# A nanobody against antibiotic biosynthesis monooxygenase

The target was antibiotic biosynthesis monooxygenase from Pseudomonadota.

Target sequence: MYGVMGKMKAQPGKRADLVAILLDATADMPGCRSYIVAEDLNDADAIWITEVWDDEASHKASLTLPDVKAAITKARPLIAGFESQTITRVLGGTGL

Starting nanobody, numbered sequentially along the chain: QVQLQESGGGLVQAGGSLTLSCAVSGLARGPNYKGWFRQAPGKEREFVAAINRFNGSTYYTDSVKGRFTISRDNAKNTVFLQMNSLKPEDTAVYYCAAGIFPELGFYEDGELVDYWGQGTQVTVSS

Structure prediction before any mutation:
């Protein structure tokens, strides 16, 4: 399985709006095993995203879905930037 | 204000080499995606190469694989395209492209590129 983990920063005061867009857009994506959006408890602007996909191809295909593209366009002005991104080989885990 | 400054374009004979560079300013950490597109006369703009800031992963369109190498200098927020074994069909305006998302799939079709350079002409004579 293909894993993507990242830390995103929202523009000041925009984290809740950004979280809402991300959760709405990612509710049902083909080949997605898990998509977790979490607020950082120590940085009011930071969001952690942890993703698990069947394979890299499924993750790449999701980026071309019209609903995902529309959500990313809506989210873009709310994003201050990314602090990190890590790609992993997911071996398993509870809830997968 | 984000600005992309390209350099290194010019006229070269087939089989020759050029190095393009693009400096990105106006972002505190720089963009997470850096890449190159090109547009030949009478054609649509097409993806050439890209690099991810965090892990250095690179991606190339098939027609340039083995001939072109993208690289980065994160300290200077600069991306480079080394173009070797140039062919007349490589003649195009080359555009630096940059974005805040690290996902290269958003950028391969150019639809979600956040920032574009002005373009630099590369002409490969036969």
């Amino acid at each position: 399985m293909y894993g993507v983990m990242g830390k995103m920063k929202a523009q000041p005061g925009k984290r809740a709006d950004l979280v809402a867009i991300l959760l709405d857009a990612t509710a049902d994506m083909p080949g997605c095993r898990s998509y977790i959006v979490a607020e950082d408890l120590n940085d009011a602007d930071a969001i952690w995203i942890t993703e698990v996909w069947d394979d890299e191809a499924s993750h790449k295909a999701s980026l071309t879905l019209p609903d995902v593209k529309a959500a990313i366009t809506k989210a873009r002005p709310l994003i201050a930037g990314f602090e990190s991104q890590t790609i992993t080989r997911v071996l398993g885990g509870t809830g997968l | 204000q984000v600005q992309l400054q390209e350099s290194g374009g010019g006229l070269v004979q087939a089989g020759g080499s050029l190095t393009l560079s693009c400096a990105v300013s106006g972002l505190a950490r720089g963009p997470n995606y850096k890449g190159w597109f090109r547009q030949a006369p009478g054609k649509e703009r097409e993806f050439v190469a890209a690099i991810n800031r965090f892990n250095g992963s690179t991606y190339y369109t098939d027609s340039v694989k083995g001939r072109f190498t993208i690289s980065r200098d994160n300290a200077k927020n600069t991306v480079f395209l080394q173009m070797n074994s140039l062919k007349p069909e490589d003649t195009a305006v080359y555009y630096c492209a940059a974005g805040i998302f690290p996902e290269l799939g958003f950028y391969e079709d150019g639809e979600l590129v956040d920032y574009w350079g002005q373009g630099t002409q590369v002409t490969v004579s036969s």

All structures were modeled, so read every effect on binding as a prediction drawn from them, not as a measurement.

## CDR1 and CDR3 beside target F82 and L63

The first step combined N32K in CDR1 with P102W in CDR3, and predicted affinity decreased sharply. Binder P102 had rested against target F82 and Q85, while N32 only grazed F82. The variant could not be placed reliably. Two larger side chains may have crowded this strand, though neither swap could be blamed alone.

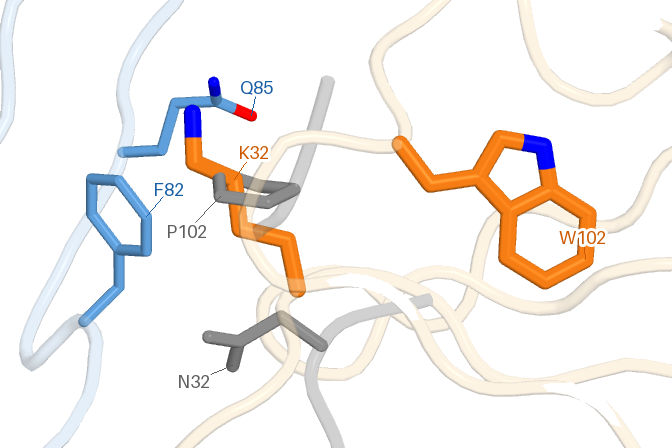
N32K and P102W near target F82 and Q85, with old side chains in gray, new ones in orange and target residues in blue. These views use one predicted model apiece and draw its polar contacts as dashes; some don't hold up in repeat predictions, and the text doesn't count them.

Pairing F106K with E111L, both in CDR3, was predicted to be strongly deleterious. Binder F106 had covered target L63 and I72, and E111 had formed a salt bridge with target K69. No dependable pose emerged, but the chemistry suggested a double mismatch: a charge facing a hydrophobic patch, and a hydrocarbon facing a lysine.

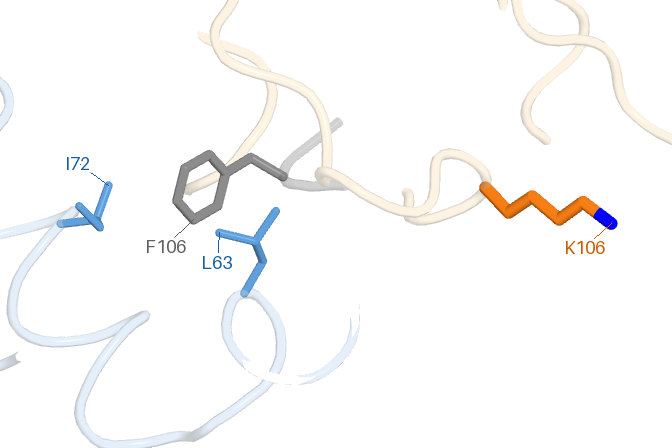
F106K with target L63 and I72, the variant superimposed on the earlier design's pose.

N32S, alone in CDR1, was computed to be favorable and entered the parent sequence. Serine brushed target F82 as lightly as asparagine had, but nearby binder R29 gained packing against target K9. The smaller side chain may have helped indirectly, by letting the loop settle against the target.

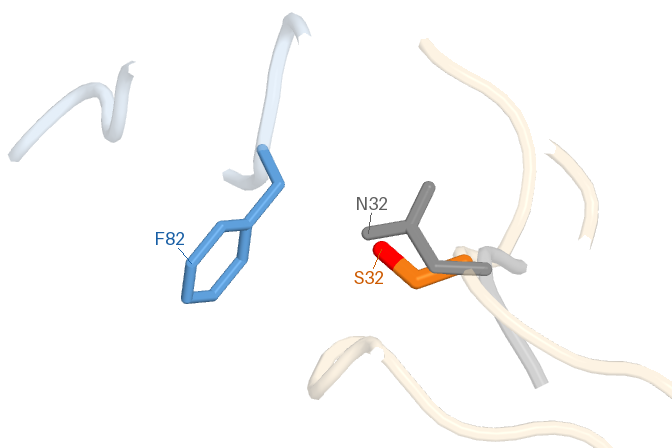
N32S beside target F82.

The CDR3 swap P102R gave a far poorer predicted binder. Proline had fitted against target F82 and Q85, whereas the arginine variant had no convincing placement. A long, charged side chain probably suited this spot badly, and losing the proline ring may also have loosened the loop.

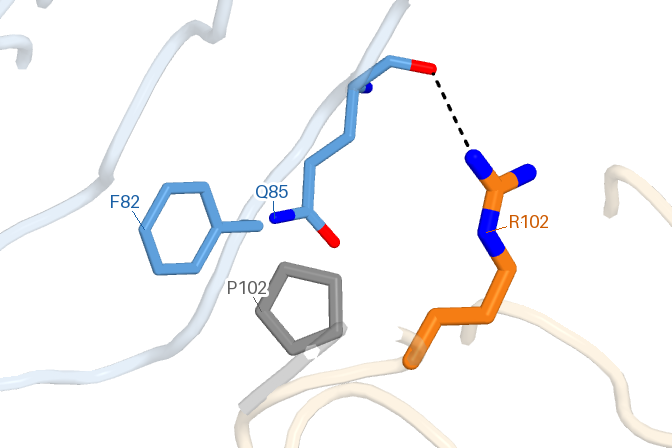
P102R beside target F82 and Q85.

## CDR3 along the target's helices

With L112E in CDR3, predicted affinity decreased. Leucine had packed against target I72; glutamate instead formed a salt bridge with target R76, and binder N52 lost its hydrogen bond to target Q85. The new ion pair apparently did not repay the lost contacts, perhaps because water competes well for charges at a surface.

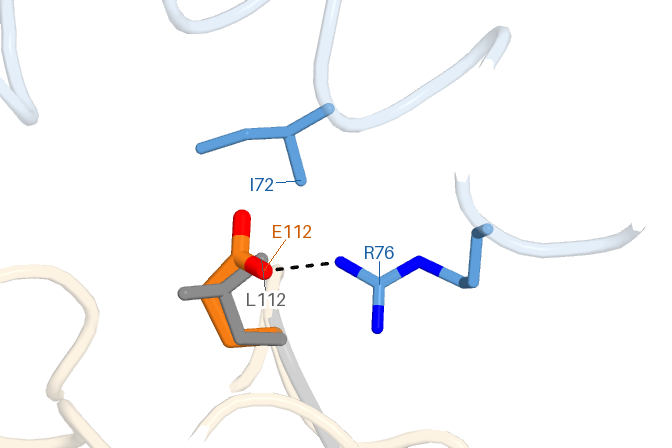
L112E with target I72 and R76.

The next step joined P102Q and L112Y in CDR3 and was far inferior by the score. Y112 reached beyond target I72 to L63 and K69, and hydrogen-bonded to the L63 backbone. Q102, however, gave up target F82 and Q85 for a glancing contact with H59. Binder F101 also left target R76, and binder R29 shifted its packing from target K9 to E83. The losses around position 102 plausibly outweighed anything the tyrosine offered.

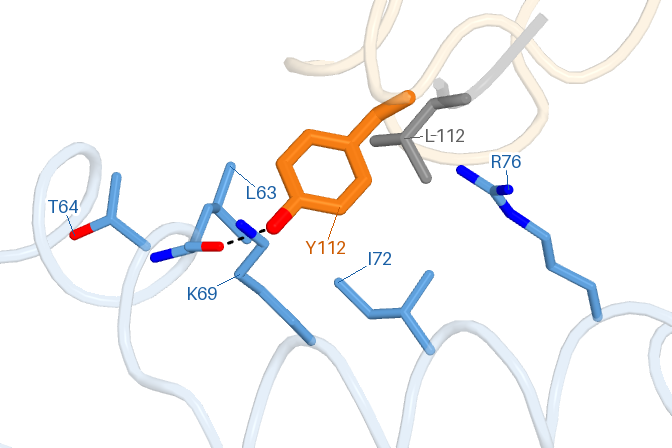
L112Y among target L63, T64, K69, I72 and R76.

Together, the CDR3 swaps F106V and D114N were computed to be unfavorable. Valine still lay against target L63, as phenylalanine had in the parent sequence. Neutral N114 lost the aspartate's salt bridge and packing with target R76, and binder F101 lost its hold on that arginine too. A new hydrogen bond from the binder's V113 backbone to R76 seemed insufficient compensation, although the smaller residue at 106 may have shared the cost.

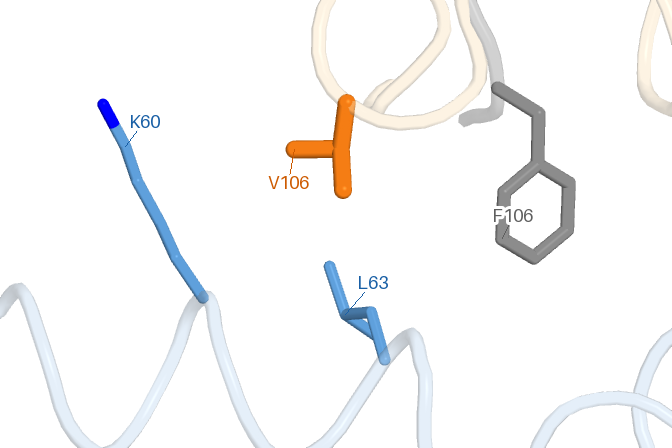
F106V with target K60 and L63, the old binder superimposed on the new pose.

## CDR2, CDR3 and the target strand around Q85

Combining N55F in CDR2 with P102E in CDR3 produced a poorer predicted binder. F55 packed against target Q85 and I87, where asparagine had scarcely reached I87. E102 only skimmed target V4, H59 and Q85, without proline's packing on F82 and Q85. Binder F106 gained target K60 and binder Y107 hydrogen-bonded to the target's L63 backbone, but binder F101 came away from target R76 and F82. Peripheral gains apparently could not replace that central packing.

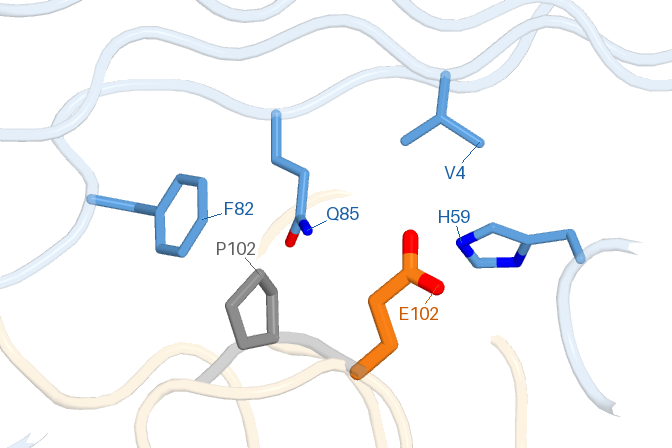
P102E with target V4, H59, F82 and Q85.

F54S in CDR2 was predicted to be highly deleterious. The phenyl ring had lain along target F82, E83, S84 and Q85. Serine kept only the packing on S84 and added a hydrogen bond to the Q85 backbone. As a lone swap, it argued that broad coverage of this strand was worth much more than a single polar contact.

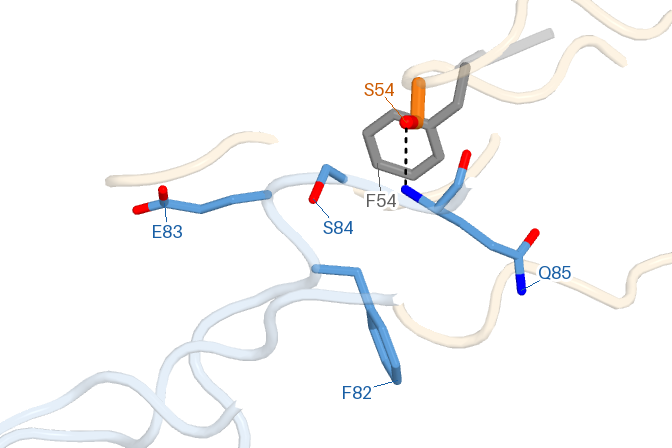
F54S along target F82, E83, S84 and Q85.

When R53D in CDR2 accompanied P102R in CDR3, predicted affinity decreased steeply. Binder R53 had hydrogen-bonded to the backbone of target F82, the residue against which P102 also packed. The variant's pose was too uncertain to interpret. Since P102R had already been very costly alone, this step said little about R53D.

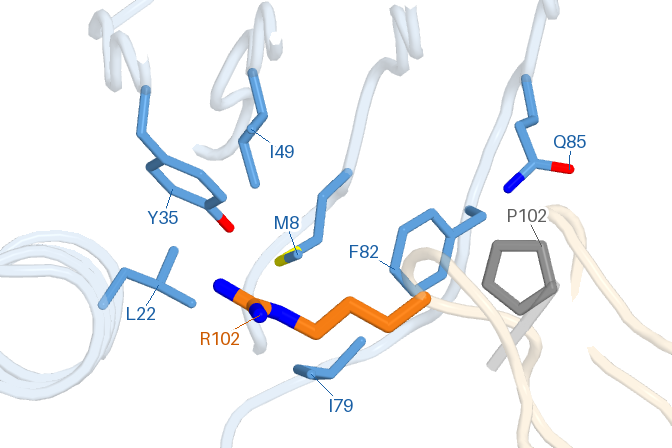
P102R with target M8, L22, Y35, I49, I79, F82 and Q85, the variant superimposed on the earlier design's pose.

## CDR1 and the base of CDR3

S32L in CDR1 with D114E in CDR3 was computed to be very unfavorable. Binder S32 had lightly touched target F82, and D114 had packed and paired with target R76. No trustworthy pose showed what replaced these contacts. Leucine may have been too bulky at 32, or the longer glutamate may have misplaced an otherwise conserved charge.

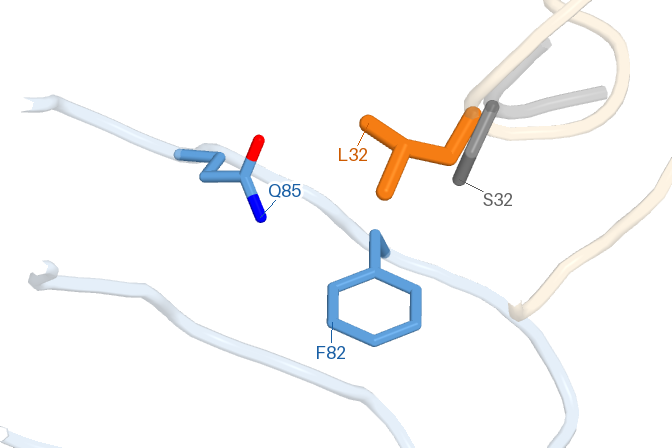
S32L near target F82 and Q85.

R29F in CDR1 and F106W in CDR3 were together predicted to be neutral, and neither was kept. Binder R29 had packed against target K9 and G81 and formed a salt bridge with E83, but its charge sat close to that of K9. Phenylalanine shed both the bridge and the likely repulsion, lying across target K9, A80, G81 and E83. W106 added target I72 to its L63 contact, while binder N52 lost its hydrogen bond to target Q85. Gains and losses may simply have cancelled.

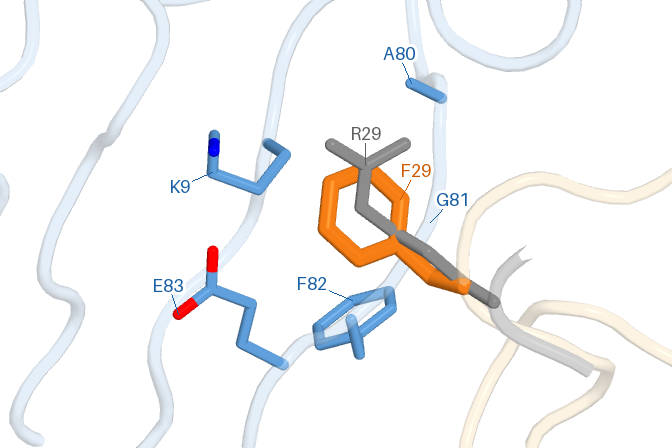
R29F with target K9, A80, G81, F82 and E83.

The swap V113Y, near the base of CDR3, made a much poorer predicted binder. Valine had only just reached target R76, and tyrosine found no consistent partner on the target. The contacts did not explain so large a drop; an effect on the loop's own shape was one possibility.

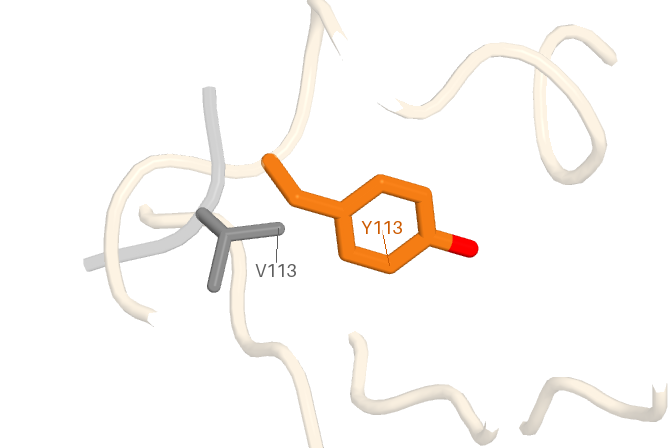
V113Y, with no target residue near enough to be drawn.

## CDR3 and CDR1 across the helices and strands

The adjacent CDR3 swaps P102L and E103T were markedly inferior by the score. Binder P102 had sat against target F82 and Q85, and E103 against target L63, near the like charge of target E51. The variant could not be positioned with confidence. Any relief from removing that charge was apparently overwhelmed, perhaps because leucine, though nonpolar, could not mimic proline's compact ring.

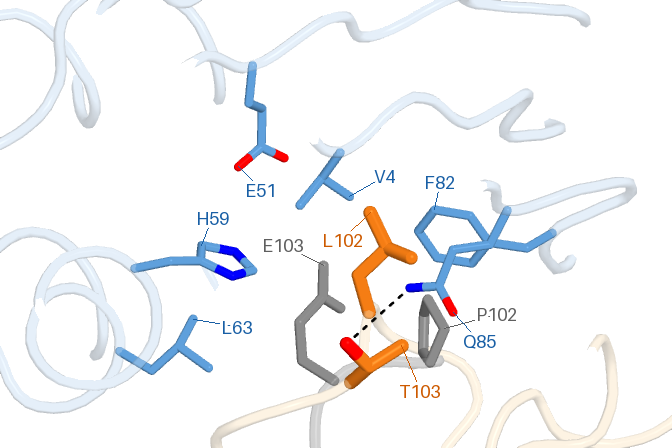
P102L and E103T with target V4, E51, H59, L63, F82 and Q85.

With F106L and L112F in CDR3, predicted affinity increased, and both swaps joined the parent sequence. L106 contacted target I72 as well as L63, while F112 extended from target I72 to K69 and R76. The binder's V113 backbone gained a hydrogen bond to R76, and binder N52 lost its bond to target Q85. Exchanging the leucine and the ring probably improved the fit to this helical surface, where lysine and arginine stems also offer nonpolar area. Neither swap was tested alone.

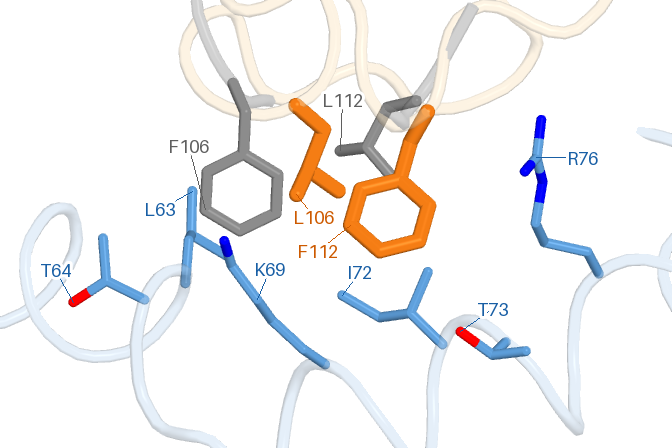
L112F and F106L with target L63, T64, K69, I72, T73 and R76.

In CDR1, R29W with G30R was predicted to be beneficial, and the pair was carried forward. Tryptophan spread over target K9, A80, G81 and E83, giving up arginine's salt bridge to E83 but also its like charge beside K9. Position 30 made no lasting target contact before or after. Binder I100 gained packing on target R76, while F112 and the V113 backbone released it. A broad ring over the small A80 and G81 was the more visible explanation, but a contribution from R30 could not be excluded.

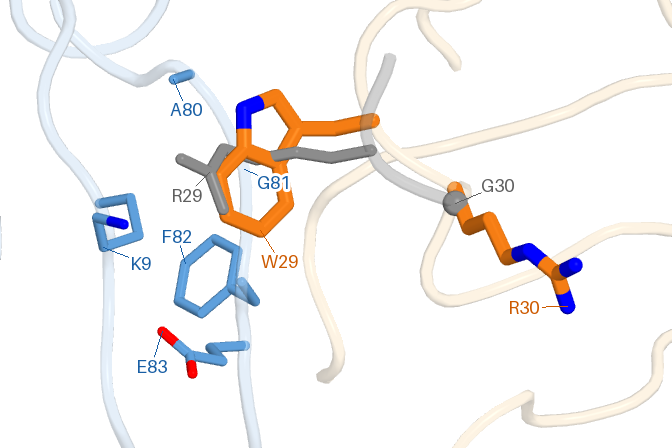
R29W and G30R with target K9, A80, G81, F82 and E83.

P102A in CDR3 was computed to be unfavorable. Alanine preserved the packing on target F82 and Q85, and binder E103 even gained a hydrogen bond to Q85. The contacts therefore did not account for the decline, which may have reflected the loss of proline's backbone restraint.

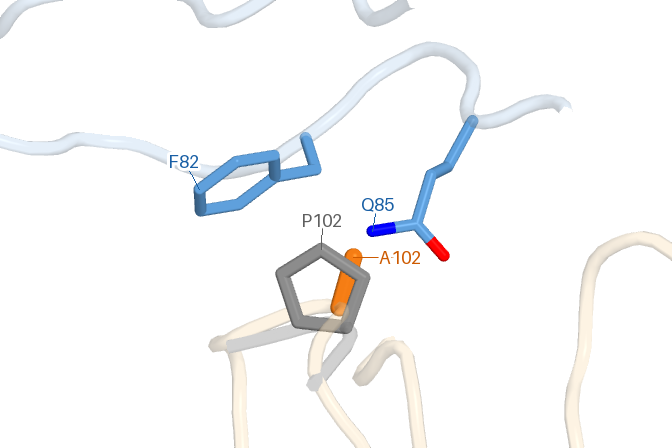
P102A beside target F82 and Q85.

## The whole interface

The best design carried R29W, G30R, N32S, F106L and L112F. It was a far better predicted binder than the starting nanobody, and its interface was modeled with confidence.

Final sequence: QVQLQESGGGLVQAGGSLTLSCAVSGLAWRPSYKGWFRQAPGKEREFVAAINRFNGSTYYTDSVKGRFTISRDNAKNTVFLQMNSLKPEDTAVYYCAAGIFPELGLYEDGEFVDYWGQGTQVTVSS

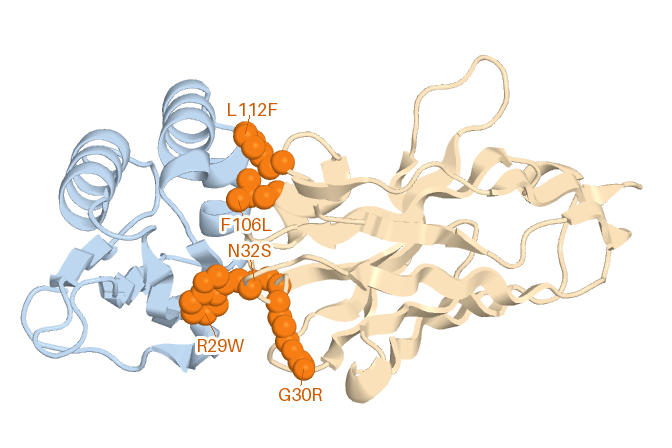
The whole final complex, with the target in pale blue, the binder in pale orange and side chains that differ from the start as orange spheres.

The predictions favored a nonpolar center, with binder I100, F101 and P102 together covering target I72, R76, I79, F82 and Q85. Proline was preferred at 102: every variant that replaced it fared worse, including the lone swaps to alanine and arginine. Along target F82 to Q85, the models favored the aromatic ring of binder F54, accompanied by a hydrogen bond from R53 to the target backbone.

On the helices, the favored arrangement was binder L106 and F112 over target L63, I72 and K69, bordered by acids: binder D109 and E111 paired with K69, and D114 with target R76. In CDR1, the predictions preferred a small serine at 32 and tryptophan at 29, the latter tested only alongside R30.

They argued against trading broad packing for an isolated polar contact, as in F54S and L112E, and against tyrosine at 113 despite that position's slight contact. Less certainly, since the evidence came from paired swaps, they also discouraged lysine or leucine at 32, a positive charge at 106, and removing the acids that faced target K69 and R76.